Fifteen variants of an antibody against a P-II family nitrogen regulator

The target is a P-II family nitrogen regulator from Eubacteriaceae, possibly one domain of the full protein: MKFSRVEIVTDNAKLETLLSAVGQYGISGITVYQVLGCGVQYGSKEYEGESKKTPTLLPKQVAMVVMPTDQVDAFLKFVSEELYTGHIGDGKIFVSDIQEIMRVRTGEVGIEALEPQKH

The starting antibody, heavy-chain variable domain then light-chain variable domain: VH: EVQLVESGGGLVQPGGSLRLSCAASGFTISDYAMTWVRQAPGKGLEWVSVITVDDSTEYADSVKGRFTISRHNSKNTLFLQMNSLRAEDTAVYYCARIQFFNRFDVWGQGTTVTVSS VL: DIQMTQSPSSLSASVGDRVTITCRASQSIRSFLNWYQQKPGKAPKLLIFAADLLFTGAPSRFSGSGSGTDFTLTISSLQPEDFATYYCQQGYPNKAFTFGQGTKLEIK

This is the structural model for those sequences.
């Protein structure tokens, strides 16, 4: 089974909306991490340190989910339909291949490593 | 392998009660919204009820007040308690798992309920 | 409740034909429309979801289209195993789910 990592770069309000919307669909863990990001690049010419313009880093959040690759298209369409309605399209979504997933405690690999343990 | 298996169907008289079970394997039932869908002989599909991850429930008007959806997470099993049964409740009852866009991506094989005198 | 109306109710076609089935919602459901195939004595199978996404393992001759209120399921070249009943289902958020009445596809 092939797996993908989906990373959604967004702001805090959109993240809360996303988490609320996906809670019904068996996502086996969302990792959220805070980052600094630059969405606008201002070219800087090296004249002197005080005269050059550097990119402005802004607080962003990344929601990261690992899922079977065959679910990615549905997930991206769902995020588009639920989170980015109207004219606001500032968020970016990155999809990466994942070679392997392992649960450290049990050594389970693949889909079993993503599933919550039954209690 | 993801699988749903219904049981508990049978013959019952009008006004009677019956409890259907839906055993899930290959996934954890509490992570998904789950639904019941029925099909009367020779008729189309009719949605019956849903239970969400937060245990909120909704019912079709035709069964509201008579049917109760529930689940037992330690048994990984969905239930449908059917009370005050009527002839029009005669159907094959399917359980299904709900995924994004509220699609029913996994179905059981169905269990038959017959309500007749 | 959102009412779903399928057309036609039944259809006869030959192997190799292109078949189109339509589904209309009584109000906008955006892309929250799913298509199922059901053979006699069997549970329904998901074919298409979110109006136009092919479910894993469904044959590529099936395609879906539409948004809002009007939706179409297309079979590009009918195969013997495609003779079945087809249902649309709306999954619009915060509404009770409803199915269309079904379209029975029969061999000519």
């Amino acid at each position: 089974m092939k797996f993908s990592r989906v990373e959604i770069v967004t702001d805090n309000a959109k993240l809360e909306t996303l988490l609320s919307a996906v809670g019904q669909y068996g996502i086996s863990g969302i990792t959220v991490y805070q980052v600094l990001g630059c969405g606008v690049q201002y070219g800087s010419k090296e004249y002197e340190g005080e005269s050059k313009k550097t990119p402005t880093l802004l607080p962003k959040q990344v929601a990261m989910v690992v899922m079977p690759t065959d679910q990615v298209d549905a997930f991206l369409k769902f995020v588009s339909e639920e989170l980015y309605t109207g004219h606001i399209g500032d968020g970016k979504i990155f999809v990466s291949d994942i070679q392997e997933i392992m649960r450290v405690r049990t050594g389970e690999v693949g889909i079993e490593a993503l599933e919550p343990q039954k209690h | 392998e993801v699988q749903l298996v219904e049981s508990g169907g049978g013959l019952v008289q009008p006004g009677g009660s019956l409890r259907l079970s839906c055993a899930a394997s290959g996934f954890t039932i509490s992570d998904y919204a789950m639904t019941w869908v029925r099909q009367a002989p020779g008729k189309g599909l009719e949605w019956v009820s849903v239970i969400t991850v937060d245990d909120s429930t909704e019912y079709a008007d035709s069964v509201k007040g008579r049917f109760t959806i529930s689940r037992h997470n330690s048994k990984n099993t969905l239930f449908l308690q059917m009370n005050s049964l009527r002839a029009e409740d005669t159907a094959v009852y399917y359980c299904a798992r709900i995924q994004f866009f509220n699609r029913f991506d996994v179905w059981g094989q169905g269990t038959t309920v017959t309500v007749s005198s | 409740d959102i009412q779903m109306t399928q057309s036609p109710s039944s259809l006869s076609a030959s192997v190799g034909d292109r078949v189109t089935i339509t589904c209309r919602a009584s109000q906008s459901i955006r892309s929250f429309l799913n298509w199922y195939q059901q053979k006699p004595g069997k549970a329904p199978k998901l074919l298409i979801f979110a109006a136009d996404l092919l479910f894993t393992g469904a044959p590529s001759r099936f395609s879906g289209s539409g948004s809002g209120t009007d939706f179409t399921l297309t079979i590009s070249s009918l195969q013997p195993e495609d003779f079945a009943t087809y249902y649309c289902q709306q999954g619009y958020p915060n509404k009770a789910f409803t199915f269309g009445q079904g379209t029975k596809l029969e061999i000519k």

Every structure and every effect on binding described here is computed, judged from how a structure prediction model rated the interface, and none of it was measured. Residues are numbered sequentially along each chain.

The first variant carried two heavy-chain mutations, D31Q in CDR-H1 and F100I in CDR-H3. Their predicted effect on target engagement was an improvement over the starting design, so both were kept in the template. D31 had shared a backbone-to-backbone hydrogen bond with the target's G26. Q31 held that bond and also rested against P116. I100 covered the same target residues as F100 had: Y25, I27, F75 and F78. Isoleucine is smaller than phenylalanine but still greasy, which may suit this patch, though the pair doesn't show which mutation mattered.

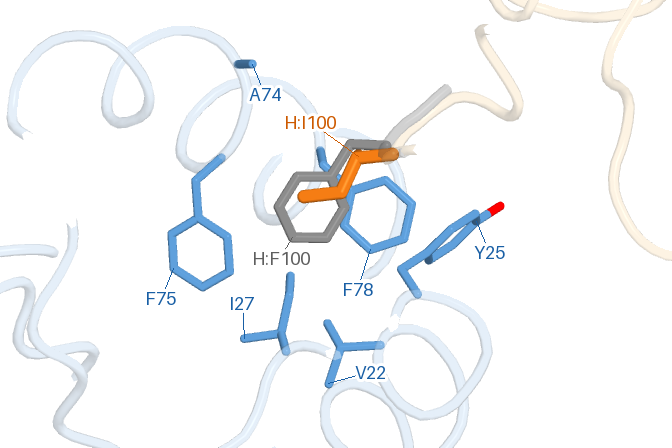
Close-up of heavy-chain F100I near target residues Y25, I27, F75 and F78, with the old side chain in gray, the new one in orange and the target in blue. Each close-up shows one of several predicted models, with close polar atoms joined by dashes; the text goes by what most predictions agree on, which may be fewer bonds.

The second variant combined two light-chain mutations, S31Y in CDR-L1 and D52Q in CDR-L2. Once they were in the sequence, predicted affinity was far lower, and the template stayed as it was. S31 had hydrogen-bonded to the target's E81, and D52 had formed a salt bridge with K77. With both replaced, the model could no longer place the binder with confidence. Glutamine has no charge to offer K77, a likely part of the loss, but the bulkier Y31 may have contributed too.

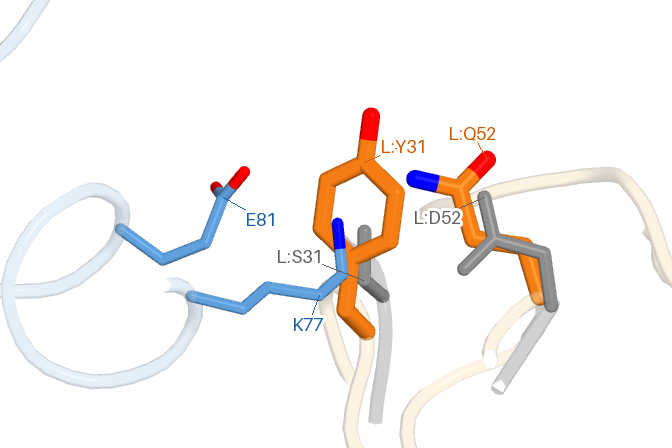
Close-up of light-chain S31Y and D52Q, with target residues K77 and E81.

Next came the light-chain mutations F32K, in CDR-L1, and D52W, in CDR-L2. With them, the predicted affinity of the binder for the target fell sharply, and neither was kept. F32 had only grazed the target's F78 and E82, while D52 again supplied the salt bridge to K77. No trustworthy pose came back. Tryptophan, like glutamine, cannot replace an acid opposite a lysine, which probably hurt. Any attraction between K32 and the acidic E82 was not enough to rescue the pair.

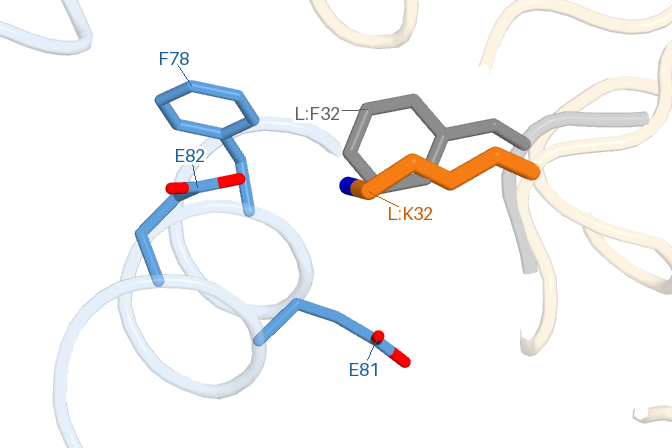
Close-up of light-chain F32K, laid onto the earlier design's pose, with target residues F78, E81 and E82.

The fourth variant changed two heavy-chain residues in CDR-H2, T52W and D54T. Swapping them in was predicted to leave the binder a stronger one, and both joined the template. Neither T52 nor D54 had made a steady contact. W52 now lay against the target's Q24 and Y25, while T54 merely brushed G23. Neighboring V53 gained a backbone-to-backbone hydrogen bond with Q24 and new packing on Y25 and G26. In exchange, Q31 lost its backbone bond to G26, and light-chain R30 lost a salt bridge to E82. The broad aromatic face of tryptophan beside Y25 is a reasonable explanation for the net gain.

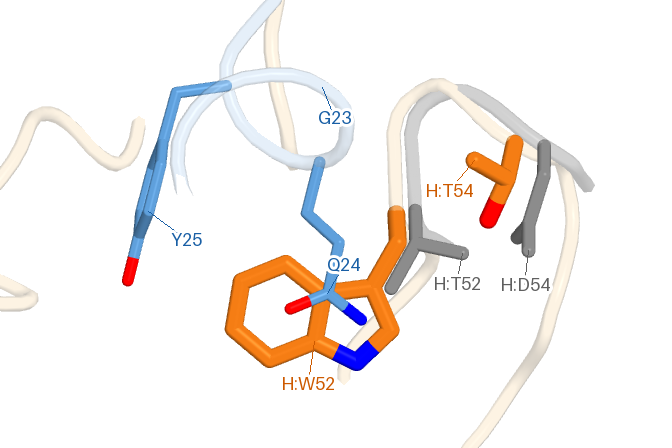
Close-up of heavy-chain T52W and D54T, with target residues G23, Q24 and Y25.

Two more heavy-chain mutations followed, Y32N in CDR-H1 and V53S in CDR-H2. Together in the binder, they were predicted to strengthen binding to the target, and both were carried forward. Y32 had no steady contact in the template, and N32 only skimmed Y25. S53 kept the backbone-to-backbone bond with Q24, but its packing shrank from Q24, Y25 and G26 to Y25 alone. The contacts therefore don't explain the improvement, since the new interface touches less of the target here.

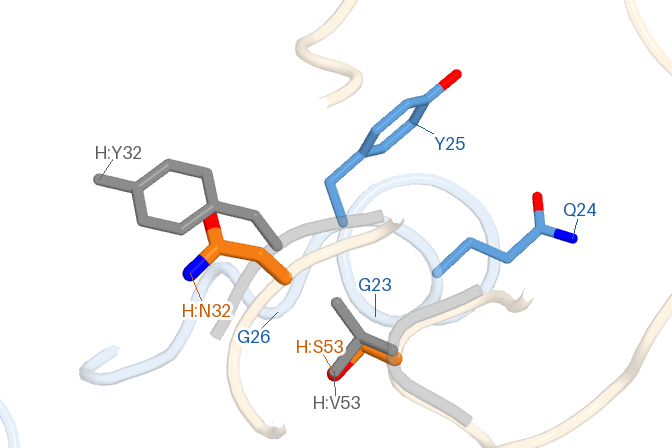
Close-up of heavy-chain V53S and Y32N, with target residues G23, Q24, Y25 and G26.

The sixth variant paired heavy-chain N32R, in CDR-H1, with heavy-chain W52Y, in CDR-H2. The interface was predicted to be less stable afterward, and the template was left alone. R32 grazed Y25 just as N32 had, and Y52 packed on the same Q24 and Y25 as W52. Nearby, the S53 side chain picked up hydrogen bonds to the backbone of G23 and Q24 but came away from Y25. Tyrosine offers less aromatic surface than tryptophan, which may account for some of the drop, though R32 can't be ruled out.

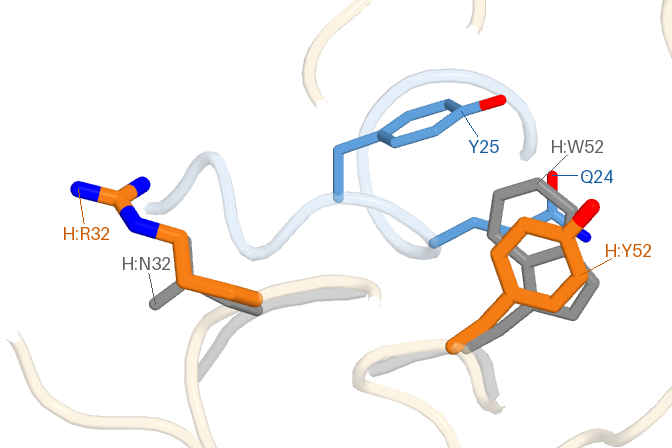
Close-up of heavy-chain W52Y and N32R, with target residues Q24 and Y25.

The seventh variant put Q31V in the heavy chain's CDR-H1 and A50W in the light chain's CDR-L2. The predicted effect on target engagement was a large reduction from the template, which did not change. Q31 had packed on the target's P116. A50 had packed on K77 and hydrogen-bonded to it through its own backbone. The model found no reliable pose for the pair. Tryptophan is far larger than alanine, so crowding at K77 is a plausible cause, but V31 was never tested apart from it.

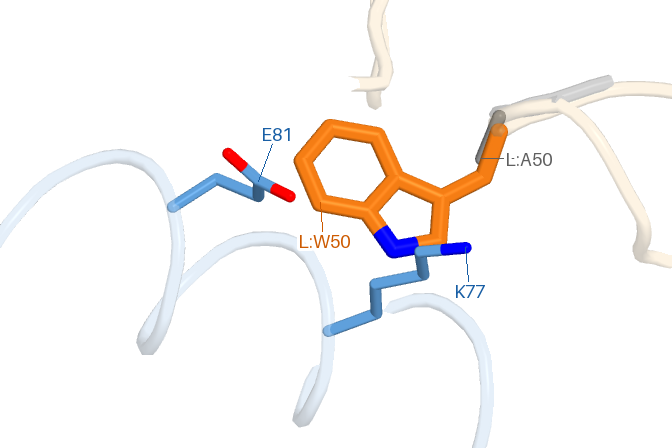
Close-up of light-chain A50W, laid onto the earlier design's pose, with target residues K77 and E81.

Heavy-chain I100L, in CDR-H3, was then combined with light-chain K95E, in CDR-L3. Once both were in the sequence, predicted affinity was about the same, and the template was retained. I100 had packed on Y25, A74, F75 and F78; L100 covered Y25, I27, F75 and F78. Position 95 had no steady contact with either residue. S53 exchanged its packing on Y25 for hydrogen bonds to the backbone of G23, Q24 and G26, and light-chain L53 lost touch with A74. Leucine and isoleucine are close in size and equally greasy, which fits the even result.

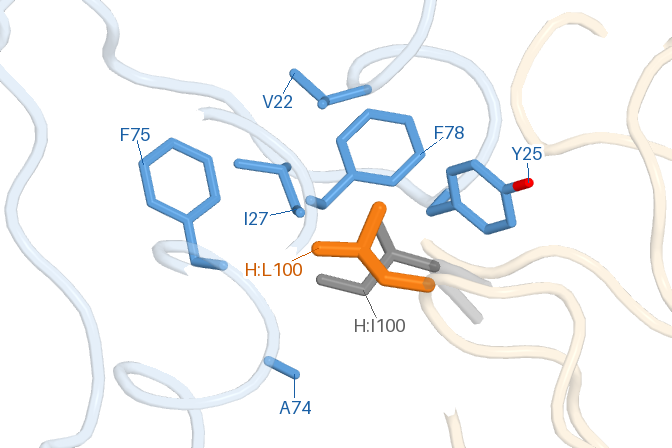
Close-up of heavy-chain I100L, with target residues Y25, I27, A74, F75 and F78.

The ninth variant held two heavy-chain mutations, T54N in CDR-H2 and N102L in CDR-H3. With them, the binder's predicted affinity for the target fell, and neither was adopted. T54 had only skimmed G23 and Q24, and N54 made no steady contact. N102 had both packed on Y25 and hydrogen-bonded to it; L102 kept only the packing. S53 again gave up Y25 for hydrogen bonds to the backbone of G23, Q24 and G26. Leucine's side chain cannot hydrogen-bond, so the lost bond to Y25 is a likely contributor.

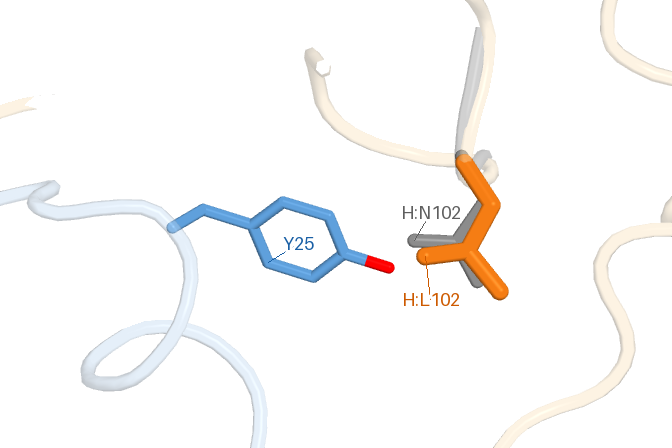
Close-up of heavy-chain N102L, with target residue Y25.

In the tenth variant, two heavy-chain positions went back to their starting residues: S53V in CDR-H2 and I100F in CDR-H3. Swapping them in was predicted to leave a weaker binder, so S53 and I100 stayed. V53 kept the backbone-to-backbone bond with Q24 and spread its packing over Q24, Y25 and G26. F100 reached V22, Y25, I27, F75 and F78. Light-chain R30 regained its salt bridge with E82, while heavy-chain I98 lost Y25 and light-chain L53 lost A74. Wider packing at both mutated positions did not help, and the contacts alone don't say why.

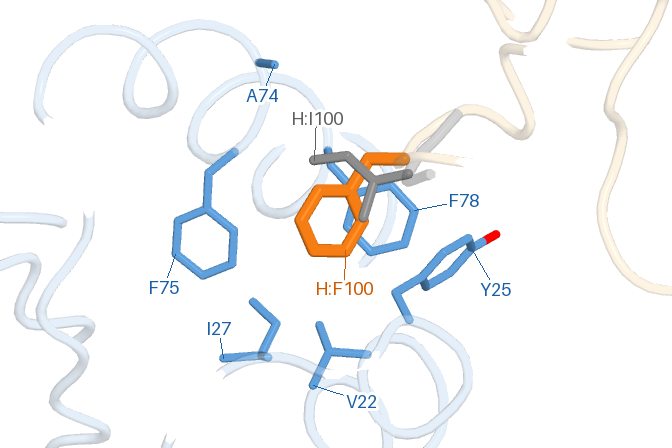
Close-up of heavy-chain I100F, with target residues V22, Y25, I27, F75 and F78.

The eleventh variant brought in two light-chain tyrosines, R30Y in CDR-L1 and L53Y in CDR-L2. In the binder, they were predicted to weaken binding severely, and the template was unchanged. R30 had hydrogen-bonded through its side chain to the backbone of E81, and L53 had packed on A74 and K77. With both gone, the binding pose could not be predicted confidently. Tyrosine lacks arginine's positive charge, a probable handicap beside the acidic E81 and E82, though L53Y may share the blame.

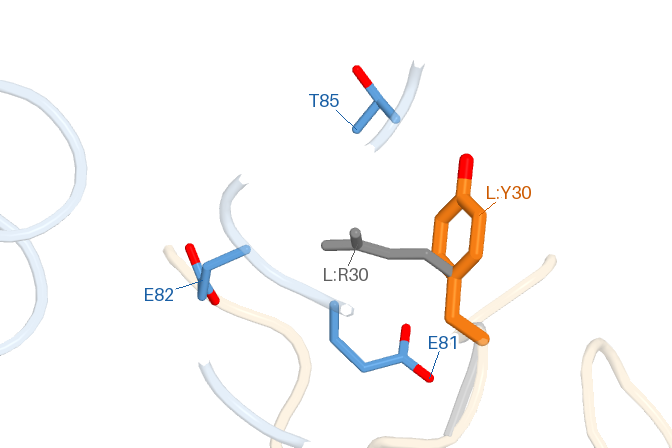
Close-up of light-chain R30Y, laid onto the earlier design's pose, with target residues E81, E82 and T85.

The next pair was heavy-chain I100Y, in CDR-H3, and light-chain F32P, in CDR-L1. The interface was predicted to be far less stable with them, and both were dropped. I100 had sat against Y25, A74, F75 and F78, and F32 had packed on E81. The predicted complex lost its definition. Tyrosine brings a polar hydroxyl to a largely greasy patch, and proline has no aromatic ring; either change could have done the damage.

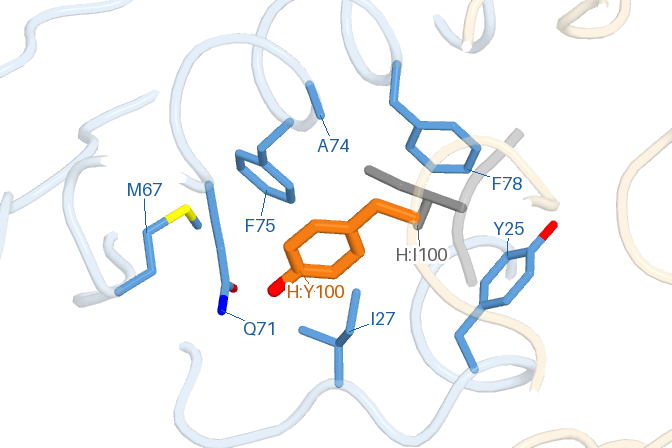
Close-up of heavy-chain I100Y, laid onto the earlier design's pose, with target residues Y25, A74, F75 and F78.

The thirteenth variant restored two starting residues in the heavy chain, Q31D in CDR-H1 and I100F in CDR-H3. Their predicted effect on target engagement was a reduction from the template, which kept Q31 and I100. D31 still packed on P116, so that contact can't explain the drop. F100 again spread over V22, Y25, I27, F75 and F78, and S53 left Y25 to hydrogen-bond with the backbone of G23, Q24 and G26. Phenylalanine's extra bulk may be a poor fit here, although D31 also brought back a negative charge.

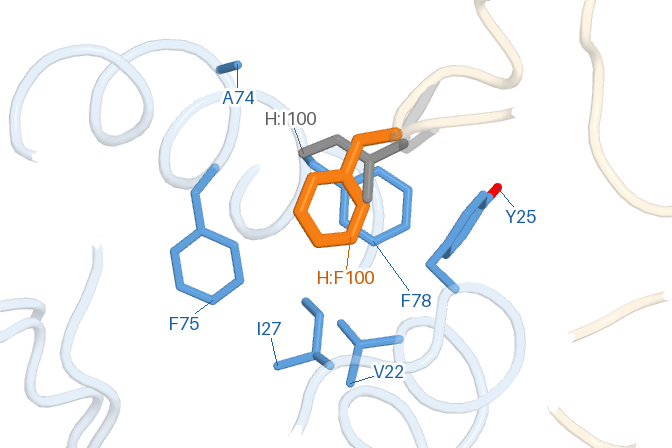
Close-up of heavy-chain I100F, with target residues V22, Y25, I27, F75 and F78.

Heavy-chain N32Q and light-chain F32L, each in the first CDR of its chain, came together in the fourteenth variant. Once they were in the sequence, predicted affinity was far lower, and the template stood. Heavy-chain N32 had barely met Y25, whereas light-chain F32 had packed on E81. The model settled on no dependable pose. Leucine is greasy but not aromatic, so the missing ring may matter, but the pair leaves this open.

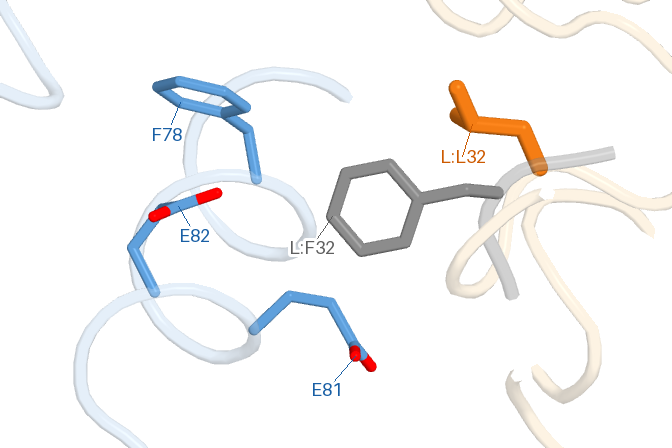
Close-up of light-chain F32L, with target residues F78, E81 and E82.

The fifteenth variant joined heavy-chain F101Y, in CDR-H3, to light-chain P93Y, in CDR-L3. With them, the binder's predicted affinity for the target fell, and neither was kept. F101 had packed on K77, F78 and E81. Y101 still packed on K77 and F78, and added hydrogen bonds to E81 and to the backbone of K77 and F78. P93 had grazed E82, while Y93 made no steady contact. Elsewhere, S53 lost Y25, L53 lost A74, and R30 traded its bond to the E81 backbone for a salt bridge with E82. The new hydrogen bonds evidently didn't make up for the rest, perhaps because a purely greasy ring suits position 101 better.

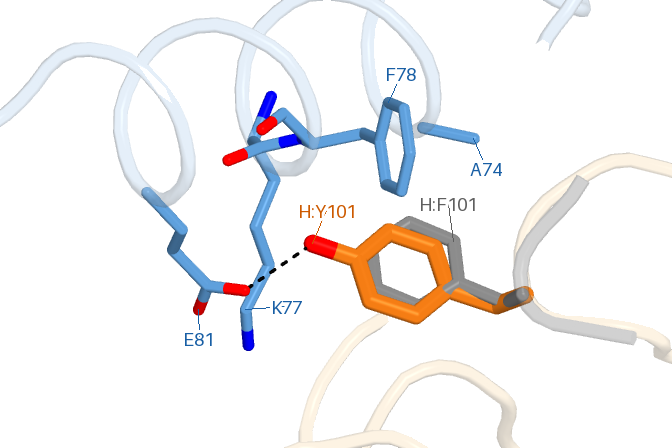
Close-up of heavy-chain F101Y, with target residues K77, F78 and E81.

The best design overall is therefore the template as it stood after the fifth variant, with heavy-chain D31Q, Y32N, T52W, V53S, D54T and F100I and an unchanged light chain. It is predicted to bind far better than the starting antibody: VH: EVQLVESGGGLVQPGGSLRLSCAASGFTISQNAMTWVRQAPGKGLEWVSVIWSTDSTEYADSVKGRFTISRHNSKNTLFLQMNSLRAEDTAVYYCARIQIFNRFDVWGQGTTVTVSS VL: DIQMTQSPSSLSASVGDRVTITCRASQSIRSFLNWYQQKPGKAPKLLIFAADLLFTGAPSRFSGSGSGTDFTLTISSLQPEDFATYYCQQGYPNKAFTFGQGTKLEIK

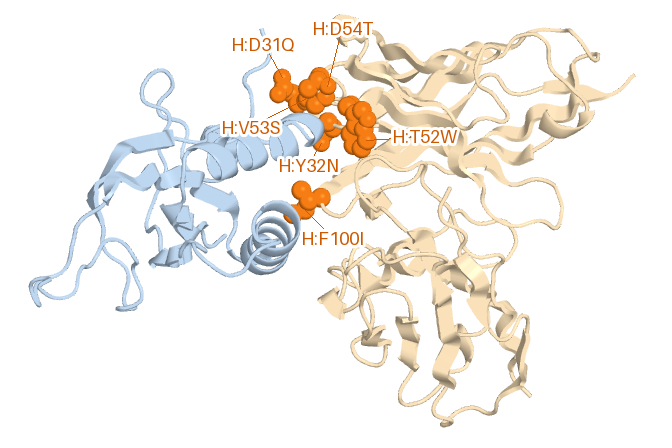
The whole final complex, with the target in pale blue, the binder in pale orange and the side chains that differ from the start shown as orange spheres.

What the predictions favor is a greasy heavy-chain center flanked by a polar, charged light-chain edge. At heavy-chain 100, facing Y25, F75 and F78, they favor a mid-sized aliphatic residue: isoleucine and leucine came out level, while variants with phenylalanine or tyrosine did worse. Heavy-chain 101 seems to want phenylalanine against K77 and F78, and 102 an asparagine that can hydrogen-bond to Y25. At heavy-chain 52, tryptophan over Q24 and Y25 looks better than threonine or tyrosine. Serine is favored at 53, for reasons the contacts leave unclear.

On the light chain, the predictions favor keeping D52 opposite K77, R30 near E81 and E82, S31 bonded to E81, the aromatic F32, the small A50 and the greasy L53. Variants that changed any of these lost their confident pose. The things to avoid are losing the acid at 52, putting bulk at 50 and adding size or polarity at heavy-chain 100. Every mutation was tested alongside another, so these are well-supported leads more than settled rules for single positions.